Biochemist: One phenylalanine stands out at this site, an aromatic ring in a neighbourhood rich in charged side chains. The target is the SGNH hydrolase-type esterase domain-containing protein from an unclassified Paenibacillus, and the binder is an antibody Fv. The structures and the effect of each sequence change are all inferred from a structure prediction model's view of the interface; none is measured.

Target: MNELPSGATDLFERAYRHLLEETREVLPDTKLVLCEPFILEVGTLADNWVGWSRKLSDYREIVRQLSGEFGTVHVPLQAAFDRAASQTDAAYWLWDGVHPTAAGHALIAGEWLAAVKLF

Starting heavy and light chains: VH: QVQLVQSGAEVKKPGSSVKVSCKASGGTFSRYYYSWVRQAPGQGLEWMGRIMAPYRIINYAQKFQGRVTITADESTSTAYMELSSLRSEDTAVYYCASTRPGDPRLVFALAIWGQGTMVTVSS VL: DIQMTQSPSSLSASVGDRVTITCRASQGRRRWFAWYQQKPGKAPKLLIYDFSKLQTGVPSRFSGSGSGTDFTFTISSLQPEDIATYYCQQFYKGILTFGGGTKVEIK

Counting sequentially along each chain shown, that phenylalanine is the target's Phe70. Near it lie Arg24 and the acidic Glu21, Glu22 and Glu25. The first mutant carries light-chain p.Leu96Phe, in CDR-L3. Is binding predicted to survive the swap intact?

Structural biologist: Yes, and it is predicted to improve with light-chain p.Leu96Phe, which becomes the current lead. Neither the old leucine nor the new phenylalanine has a steady contact with the target, so the contacts don't explain the gain. An indirect effect, through the binder's own packing, is possible but only an inference.

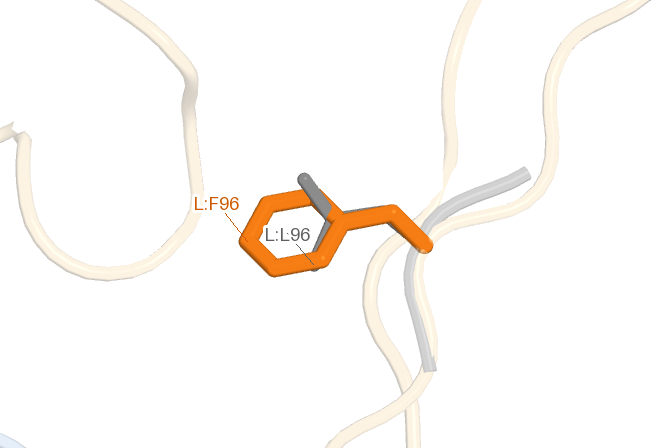
Light-chain p.Leu96Phe, with the old side chain in gray and the new one in orange; no target residue, which would be blue, is close enough to be drawn. Here and below, any dashes link polar atoms that lie close in one sampled model; only those that persist from model to model count as bonds in the text.

Biochemist: Next is heavy-chain p.Arg50Gln, in CDR-H2. Does it reduce the binder's predicted affinity for the target?

Structural biologist: Yes, heavy-chain p.Arg50Gln is predicted to reduce it, so the current lead stays. Arg50 makes only light contact with the target's Gly68 and Glu69, and Gln50 has no steady contact at all. Glutamine is shorter and uncharged, which may leave it less able to reach this edge.

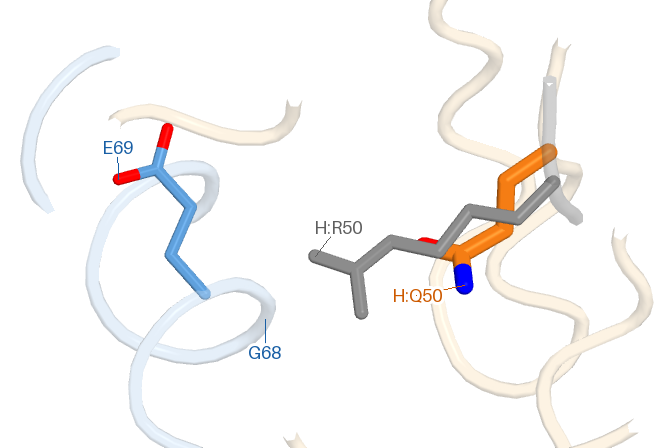
Heavy-chain p.Arg50Gln beside the target's Gly68 and Glu69.

Biochemist: Now a triple mutant, heavy-chain p.Arg31Lys/p.Pro54Val/p.Pro104Ser, with one swap in each heavy-chain CDR. Choose one label for its predicted effect: beneficial, detrimental or neutral.

Structural biologist: Beneficial, by prediction, and heavy-chain p.Arg31Lys/p.Pro54Val/p.Pro104Ser is the new current lead. Arg31 had a side-chain hydrogen bond to the backbone of the target's Leu118; Lys31 rests against Phe119 instead. Pro54 had no steady contact, whereas Val54 meets Leu118. Pro104 sat against Asp29, and Ser104 now hydrogen-bonds to the backbone of Pro28.

Other residues shift too. Heavy-chain Arg50 gains side-chain hydrogen bonds to the backbone of Gly68 and Glu69, and Tyr33 gains one to the backbone of Gly71. Tyr55 gives up its contacts with Ser67 and Gly68 and its hydrogen bond to the Thr72 backbone. The added polar and nonpolar contacts may together outweigh those losses, but the three swaps can't be credited separately.

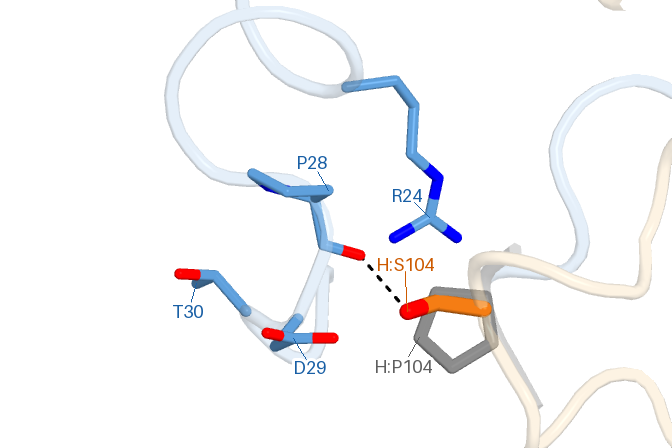
Heavy-chain p.Pro104Ser near the target's Arg24, Pro28 and Asp29.

Biochemist: Heavy-chain p.Phe108Gln comes next, in CDR-H3. Is binding predicted to survive it intact?

Structural biologist: No, heavy-chain p.Phe108Gln is predicted to weaken it greatly, and the current lead is kept. Phe108 lies against the target's Arg24 and Phe70. Gln108 gives that up for a side-chain hydrogen bond to the backbone of Glu69. Elsewhere, Arg50 loses its own bond to that backbone, and Val54 loses Leu118. A likely reason is that one polar contact doesn't replace an aromatic surface beside Phe70.

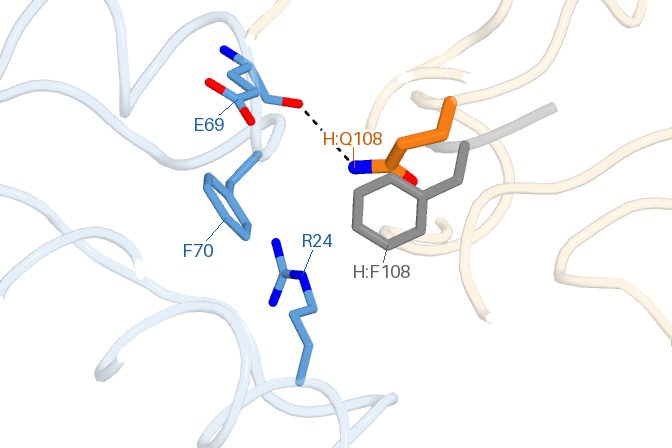
Heavy-chain p.Phe108Gln with the target's Arg24, Glu69 and Phe70.

Biochemist: Same position, different chemistry: heavy-chain p.Phe108Lys. Does it reduce the predicted affinity?

Structural biologist: Yes, heavy-chain p.Phe108Lys is predicted to reduce it by a large margin, so the current lead doesn't change. Phe108's packing against Arg24 and Phe70 is the contact at stake, but the mutant's placement is too uncertain to say what Lys108 does. Lysine lacks the aromatic ring, as glutamine does, and that shared loss could account for both results.

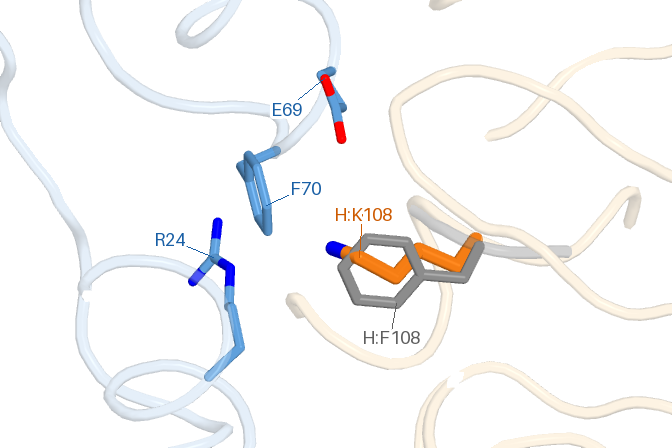
Heavy-chain p.Phe108Lys laid onto the earlier design's pose, near the target's Arg24, Glu69 and Phe70.

Biochemist: A mutant in both chains follows: heavy-chain p.Arg50His/p.Ile57Phe with light-chain p.Tyr92Asn. Beneficial, detrimental or neutral, by prediction?

Structural biologist: Detrimental, and strongly so by prediction, for heavy-chain p.Arg50His/p.Ile57Phe with light-chain p.Tyr92Asn. The current lead stands. In it, Arg50 hydrogen-bonds to the backbone of Gly68 and Glu69, Ile57 packs against Arg64, Gln65 and Gly68, and light-chain Tyr92 just grazes Glu21. No dependable arrangement is predicted for the mutant, so its new contacts can't be read. Histidine's shorter reach may cost the Arg50 bonds, but the three swaps can't be separated.

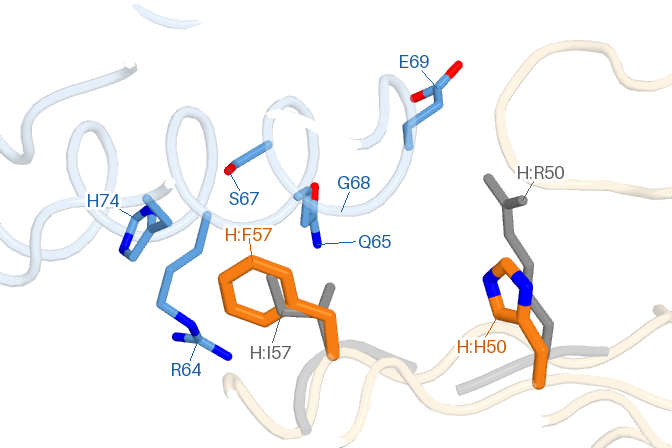
Heavy-chain p.Ile57Phe and p.Arg50His near the target's Arg64, Gln65, Gly68 and Glu69.

Biochemist: Then four swaps together: heavy-chain p.Tyr33Gly/p.Arg50Pro/p.Ile57Val with light-chain p.Gly94Ala. Is binding predicted to survive them intact?

Structural biologist: No, heavy-chain p.Tyr33Gly/p.Arg50Pro/p.Ile57Val with light-chain p.Gly94Ala is predicted to weaken it severely, leaving the current lead in place. Tyr33 packs on Gly68 and Gly71 and hydrogen-bonds to the backbone of both. Arg50 and Ile57 work as just described, and light-chain Gly94 uses its own backbone to hydrogen-bond with Glu69. Glycine and proline can't supply the side-chain contacts of Tyr33 and Arg50, a plausible cause, though the blame can't be divided. The mutant's own pose is unreliable.

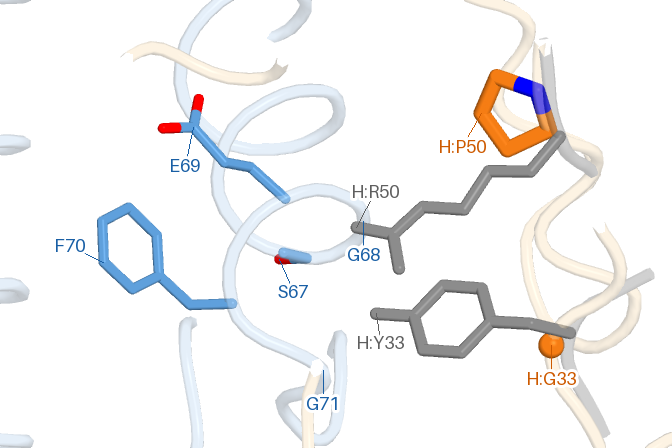
Heavy-chain p.Tyr33Gly and p.Arg50Pro laid onto the earlier design's pose, near the target's Gly68, Glu69 and Gly71.

Biochemist: Another four, all heavy-chain: p.Ile58Leu/p.Pro101Leu/p.Ser104Thr/p.Val107Leu. Do they reduce the predicted affinity?

Structural biologist: No, heavy-chain p.Ile58Leu/p.Pro101Leu/p.Ser104Thr/p.Val107Leu is predicted to raise it, and this mutant becomes the current lead. Residue 58 makes the same slight contact with Gln65 as before. Leu101 keeps Phe119 but drops Gly71. Thr104 retains the side-chain hydrogen bond to the Pro28 backbone. Leu107 touches Arg24, Phe70 and Gly71 only lightly, where Val107 packed on Phe70 and Gly71. These contacts are no richer than before, so they don't explain the gain, and no single swap can claim it.

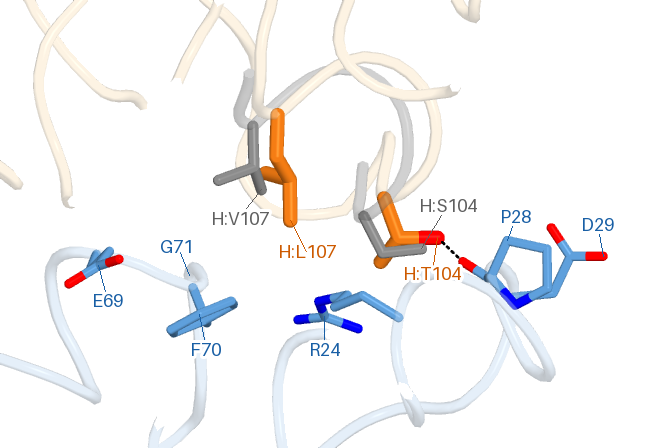
Heavy-chain p.Ser104Thr and p.Val107Leu near the target's Arg24, Pro28, Phe70 and Gly71.

Biochemist: Against that lead, take heavy-chain p.Tyr55Arg/p.Thr104Phe with light-chain p.Lys93Asn. Which label fits the prediction: beneficial, detrimental or neutral?

Structural biologist: Detrimental, with a large predicted loss for heavy-chain p.Tyr55Arg/p.Thr104Phe with light-chain p.Lys93Asn. The current lead remains. There, Tyr55 packs on Val73, His74 and Phe119 and hydrogen-bonds to the His74 backbone, Thr104 holds the Pro28 backbone, and light-chain Lys93 lies along Arg17. Phenylalanine can't make Thr104's side-chain hydrogen bond, which may contribute. The new pose isn't trustworthy, and the swaps can't be told apart.

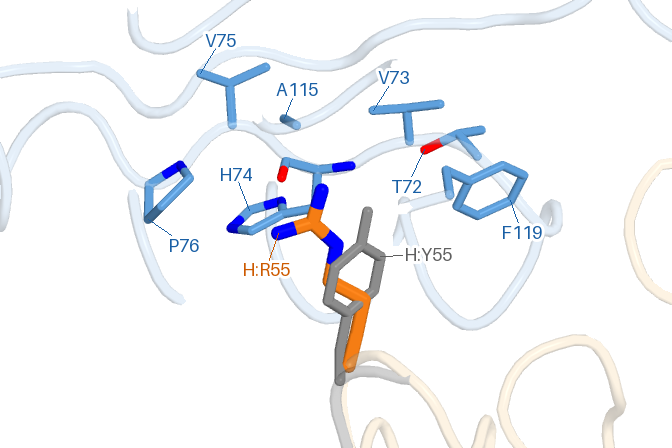
Heavy-chain p.Tyr55Arg laid onto the earlier design's pose, near the target's Val73, His74 and Phe119.

Biochemist: Next, heavy-chain p.Arg50Lys/p.Arg105Met/p.Leu107Gln with light-chain p.Gly94His. Is binding predicted to survive intact?

Structural biologist: No, a steep weakening is predicted for heavy-chain p.Arg50Lys/p.Arg105Met/p.Leu107Gln with light-chain p.Gly94His, and the current lead holds. Arg105 packs on Pro28 and forms a salt bridge with Asp29. Uncharged methionine can't form that bridge, which may be part of the loss. Arg50, Leu107 and light-chain Gly94 change at the same time, and the mutant's contacts are undefined, so the shares stay unknown.

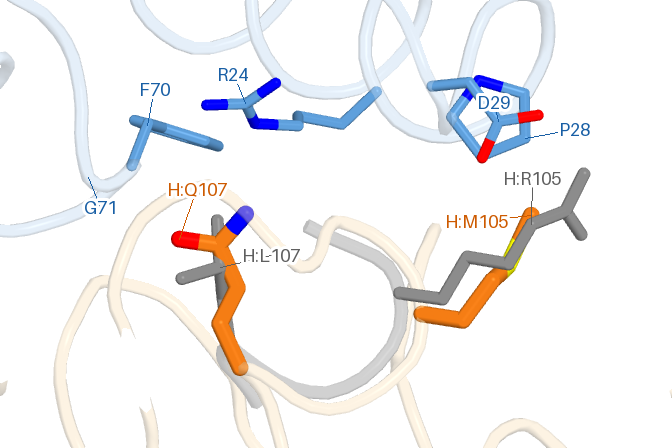
Heavy-chain p.Arg105Met and p.Leu107Gln laid onto the earlier design's pose, near the target's Arg24, Pro28, Asp29 and Phe70.

Biochemist: On to a single swap in CDR-L1, light-chain p.Arg29Ile. Does it reduce the predicted affinity?

Structural biologist: No, light-chain p.Arg29Ile is predicted to leave it about as it is, and the current lead is retained. Arg29 packs on Glu21 and forms salt bridges with Glu21, Glu22 and Glu25, while Ile29 has no steady contact. Light-chain Arg30 gains a hydrogen bond to His18, which may offset part of the loss. Several visible salt bridges, then, needn't mean a large predicted contribution.

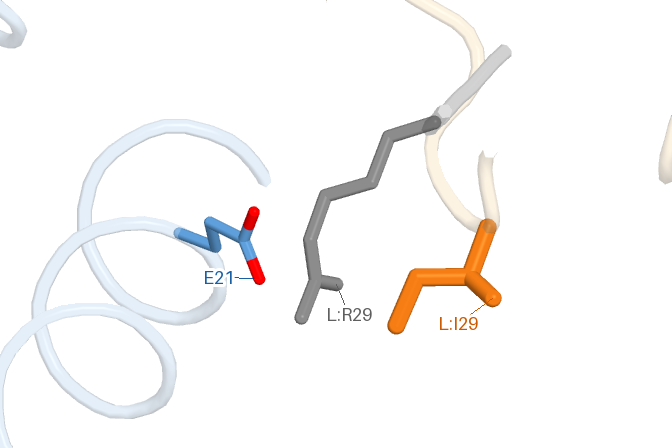
Light-chain p.Arg29Ile near the target's Glu21, with the old binder laid onto the new pose.

Biochemist: Back to the heavy chain, with p.Tyr55Glu/p.Leu101Pro/p.Phe108Arg. Beneficial, detrimental or neutral, by prediction?

Structural biologist: Detrimental, by a wide predicted margin, for heavy-chain p.Tyr55Glu/p.Leu101Pro/p.Phe108Arg. The current lead is unchanged. The swaps put at risk Tyr55's contacts with Val73, His74 and Phe119, Leu101's with Phe119, and Phe108's with Arg24 and Phe70. Losing the ring at 108 could suffice, since glutamine and lysine there each fared badly alone. The other two swaps may add to it, and the mutant has no dependable pose to check.

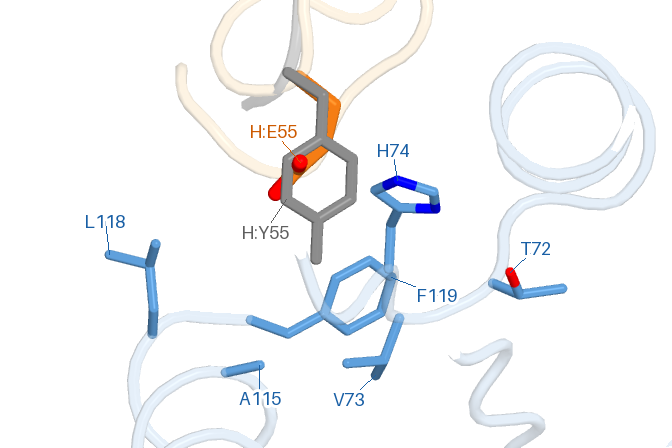
Heavy-chain p.Tyr55Glu laid onto the earlier design's pose, near the target's Val73, His74 and Phe119.

Biochemist: Then heavy-chain p.Lys31Glu/p.Tyr33Pro/p.Phe108Met. Is binding predicted to survive?

Structural biologist: No, heavy-chain p.Lys31Glu/p.Tyr33Pro/p.Phe108Met is predicted to weaken it drastically, so the current lead carries on. Lys31 touches Leu118 and Phe119 only lightly, but Tyr33 holds Gly68 and Gly71, and Phe108 covers Phe70. Methionine is nonpolar yet not aromatic, so the missing ring may matter here too. With three swaps and an unsettled pose, that stays tentative.

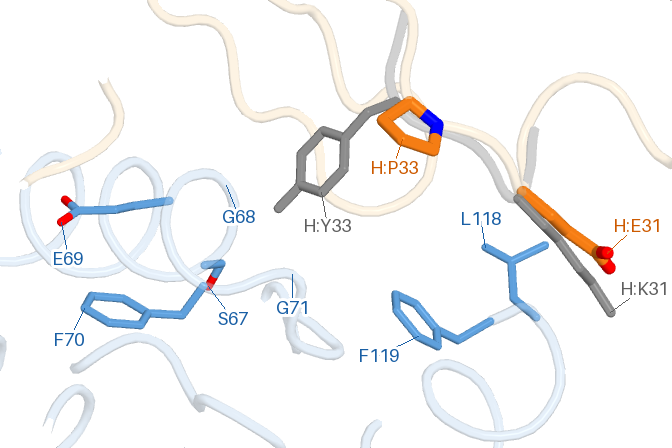
Heavy-chain p.Tyr33Pro and p.Lys31Glu laid onto the earlier design's pose, near the target's Gly68, Gly71, Leu118 and Phe119.

Biochemist: A single swap again, heavy-chain p.Leu107Asp in CDR-H3. Does it reduce the predicted affinity?

Structural biologist: Yes, heavy-chain p.Leu107Asp is predicted to reduce it sharply, and the current lead stays. Oddly, Asp107 keeps the same light contacts as Leu107, with Arg24, Phe70 and Gly71, so the contact pattern doesn't explain the drop. One inference is that a negative charge is poorly suited to a spot beside Phe70 where valine and leucine are both accepted.

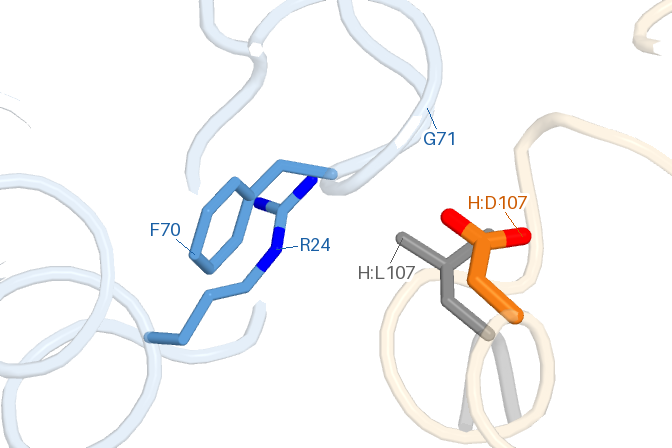
Heavy-chain p.Leu107Asp beside the target's Arg24, Phe70 and Gly71.

Biochemist: And heavy-chain p.Tyr33Lys/p.Tyr55Phe/p.Leu58Asn: beneficial, detrimental or neutral, by prediction?

Structural biologist: Detrimental, again with a large predicted loss, for heavy-chain p.Tyr33Lys/p.Tyr55Phe/p.Leu58Asn. It doesn't replace the current lead. Lysine removes the aromatic ring of Tyr33, and phenylalanine lacks the hydroxyl that lets Tyr55 hydrogen-bond to the His74 backbone. Either could hurt, while Leu58 only brushes Gln65. The uncertain pose can't settle which swap matters most.

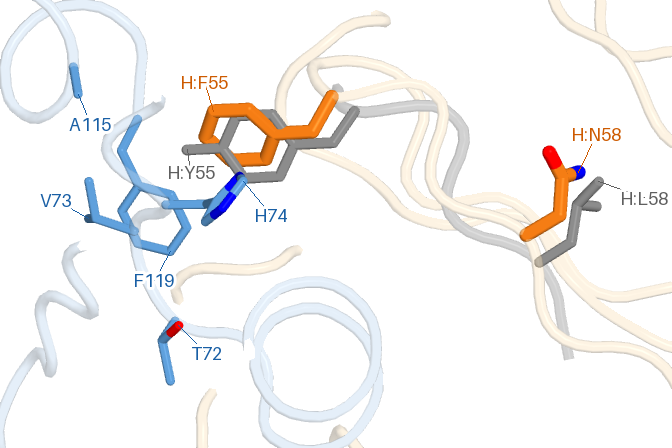
Heavy-chain p.Tyr55Phe and p.Leu58Asn near the target's Thr72, Val73, His74 and Phe119.

Biochemist: Which design finishes best?

Structural biologist: The mutant that brought in heavy-chain p.Ile58Leu/p.Pro101Leu/p.Ser104Thr/p.Val107Leu, on top of the earlier gains. It is predicted to be far better than the starting design.

Final heavy and light chains: VH: QVQLVQSGAEVKKPGSSVKVSCKASGGTFSKYYYSWVRQAPGQGLEWMGRIMAVYRILNYAQKFQGRVTITADESTSTAYMELSSLRSEDTAVYYCASTRLGDTRLLFALAIWGQGTMVTVSS VL: DIQMTQSPSSLSASVGDRVTITCRASQGRRRWFAWYQQKPGKAPKLLIYDFSKLQTGVPSRFSGSGSGTDFTFTISSLQPEDIATYYCQQFYKGIFTFGGGTKVEIK

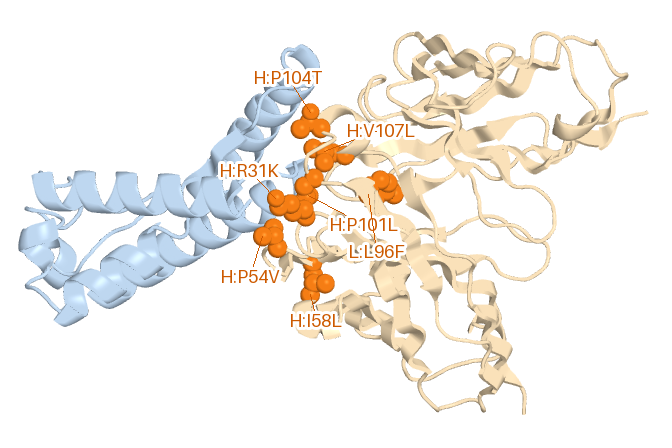
The whole final complex, with the target in pale blue, the binder in pale orange, and the side chains that differ from the start as orange spheres.

Biochemist: So what does this target want from a binder?

Structural biologist: Above all, the predictions favor an aromatic side chain at heavy-chain 108, against Phe70 and Arg24. Glutamine and lysine each fail there alone, and arginine and methionine fail in company. Next door, 107 favors valine or leucine and disfavors aspartate.

Biochemist: And around Gly68?

Structural biologist: Arginine is favored at heavy-chain 50, where its side chain reaches the backbone of Gly68 and Glu69. Glutamine alone is worse; histidine, proline and lysine appear only in losing groups. Tyrosines at 33 and 55 look worth keeping for their packing and hydrogen bonds, but they too were changed only in groups.

Biochemist: What about the edges?

Structural biologist: Valine at heavy-chain 54 and leucine at 101 suit the nonpolar Leu118 and Phe119, and serine or threonine at 104 suits the Pro28 backbone. Each arrived alongside other swaps, so its own share is unknown. Keeping Arg105 opposite Asp29 is sensible but not tested by itself. On the light chain, Arg29 looks dispensable despite its salt bridges, while phenylalanine at 96 is favored without touching the target. The predictions advise against trading the ring at 108 for polarity or charge, putting a negative charge at 107, or judging a residue by its contact count alone.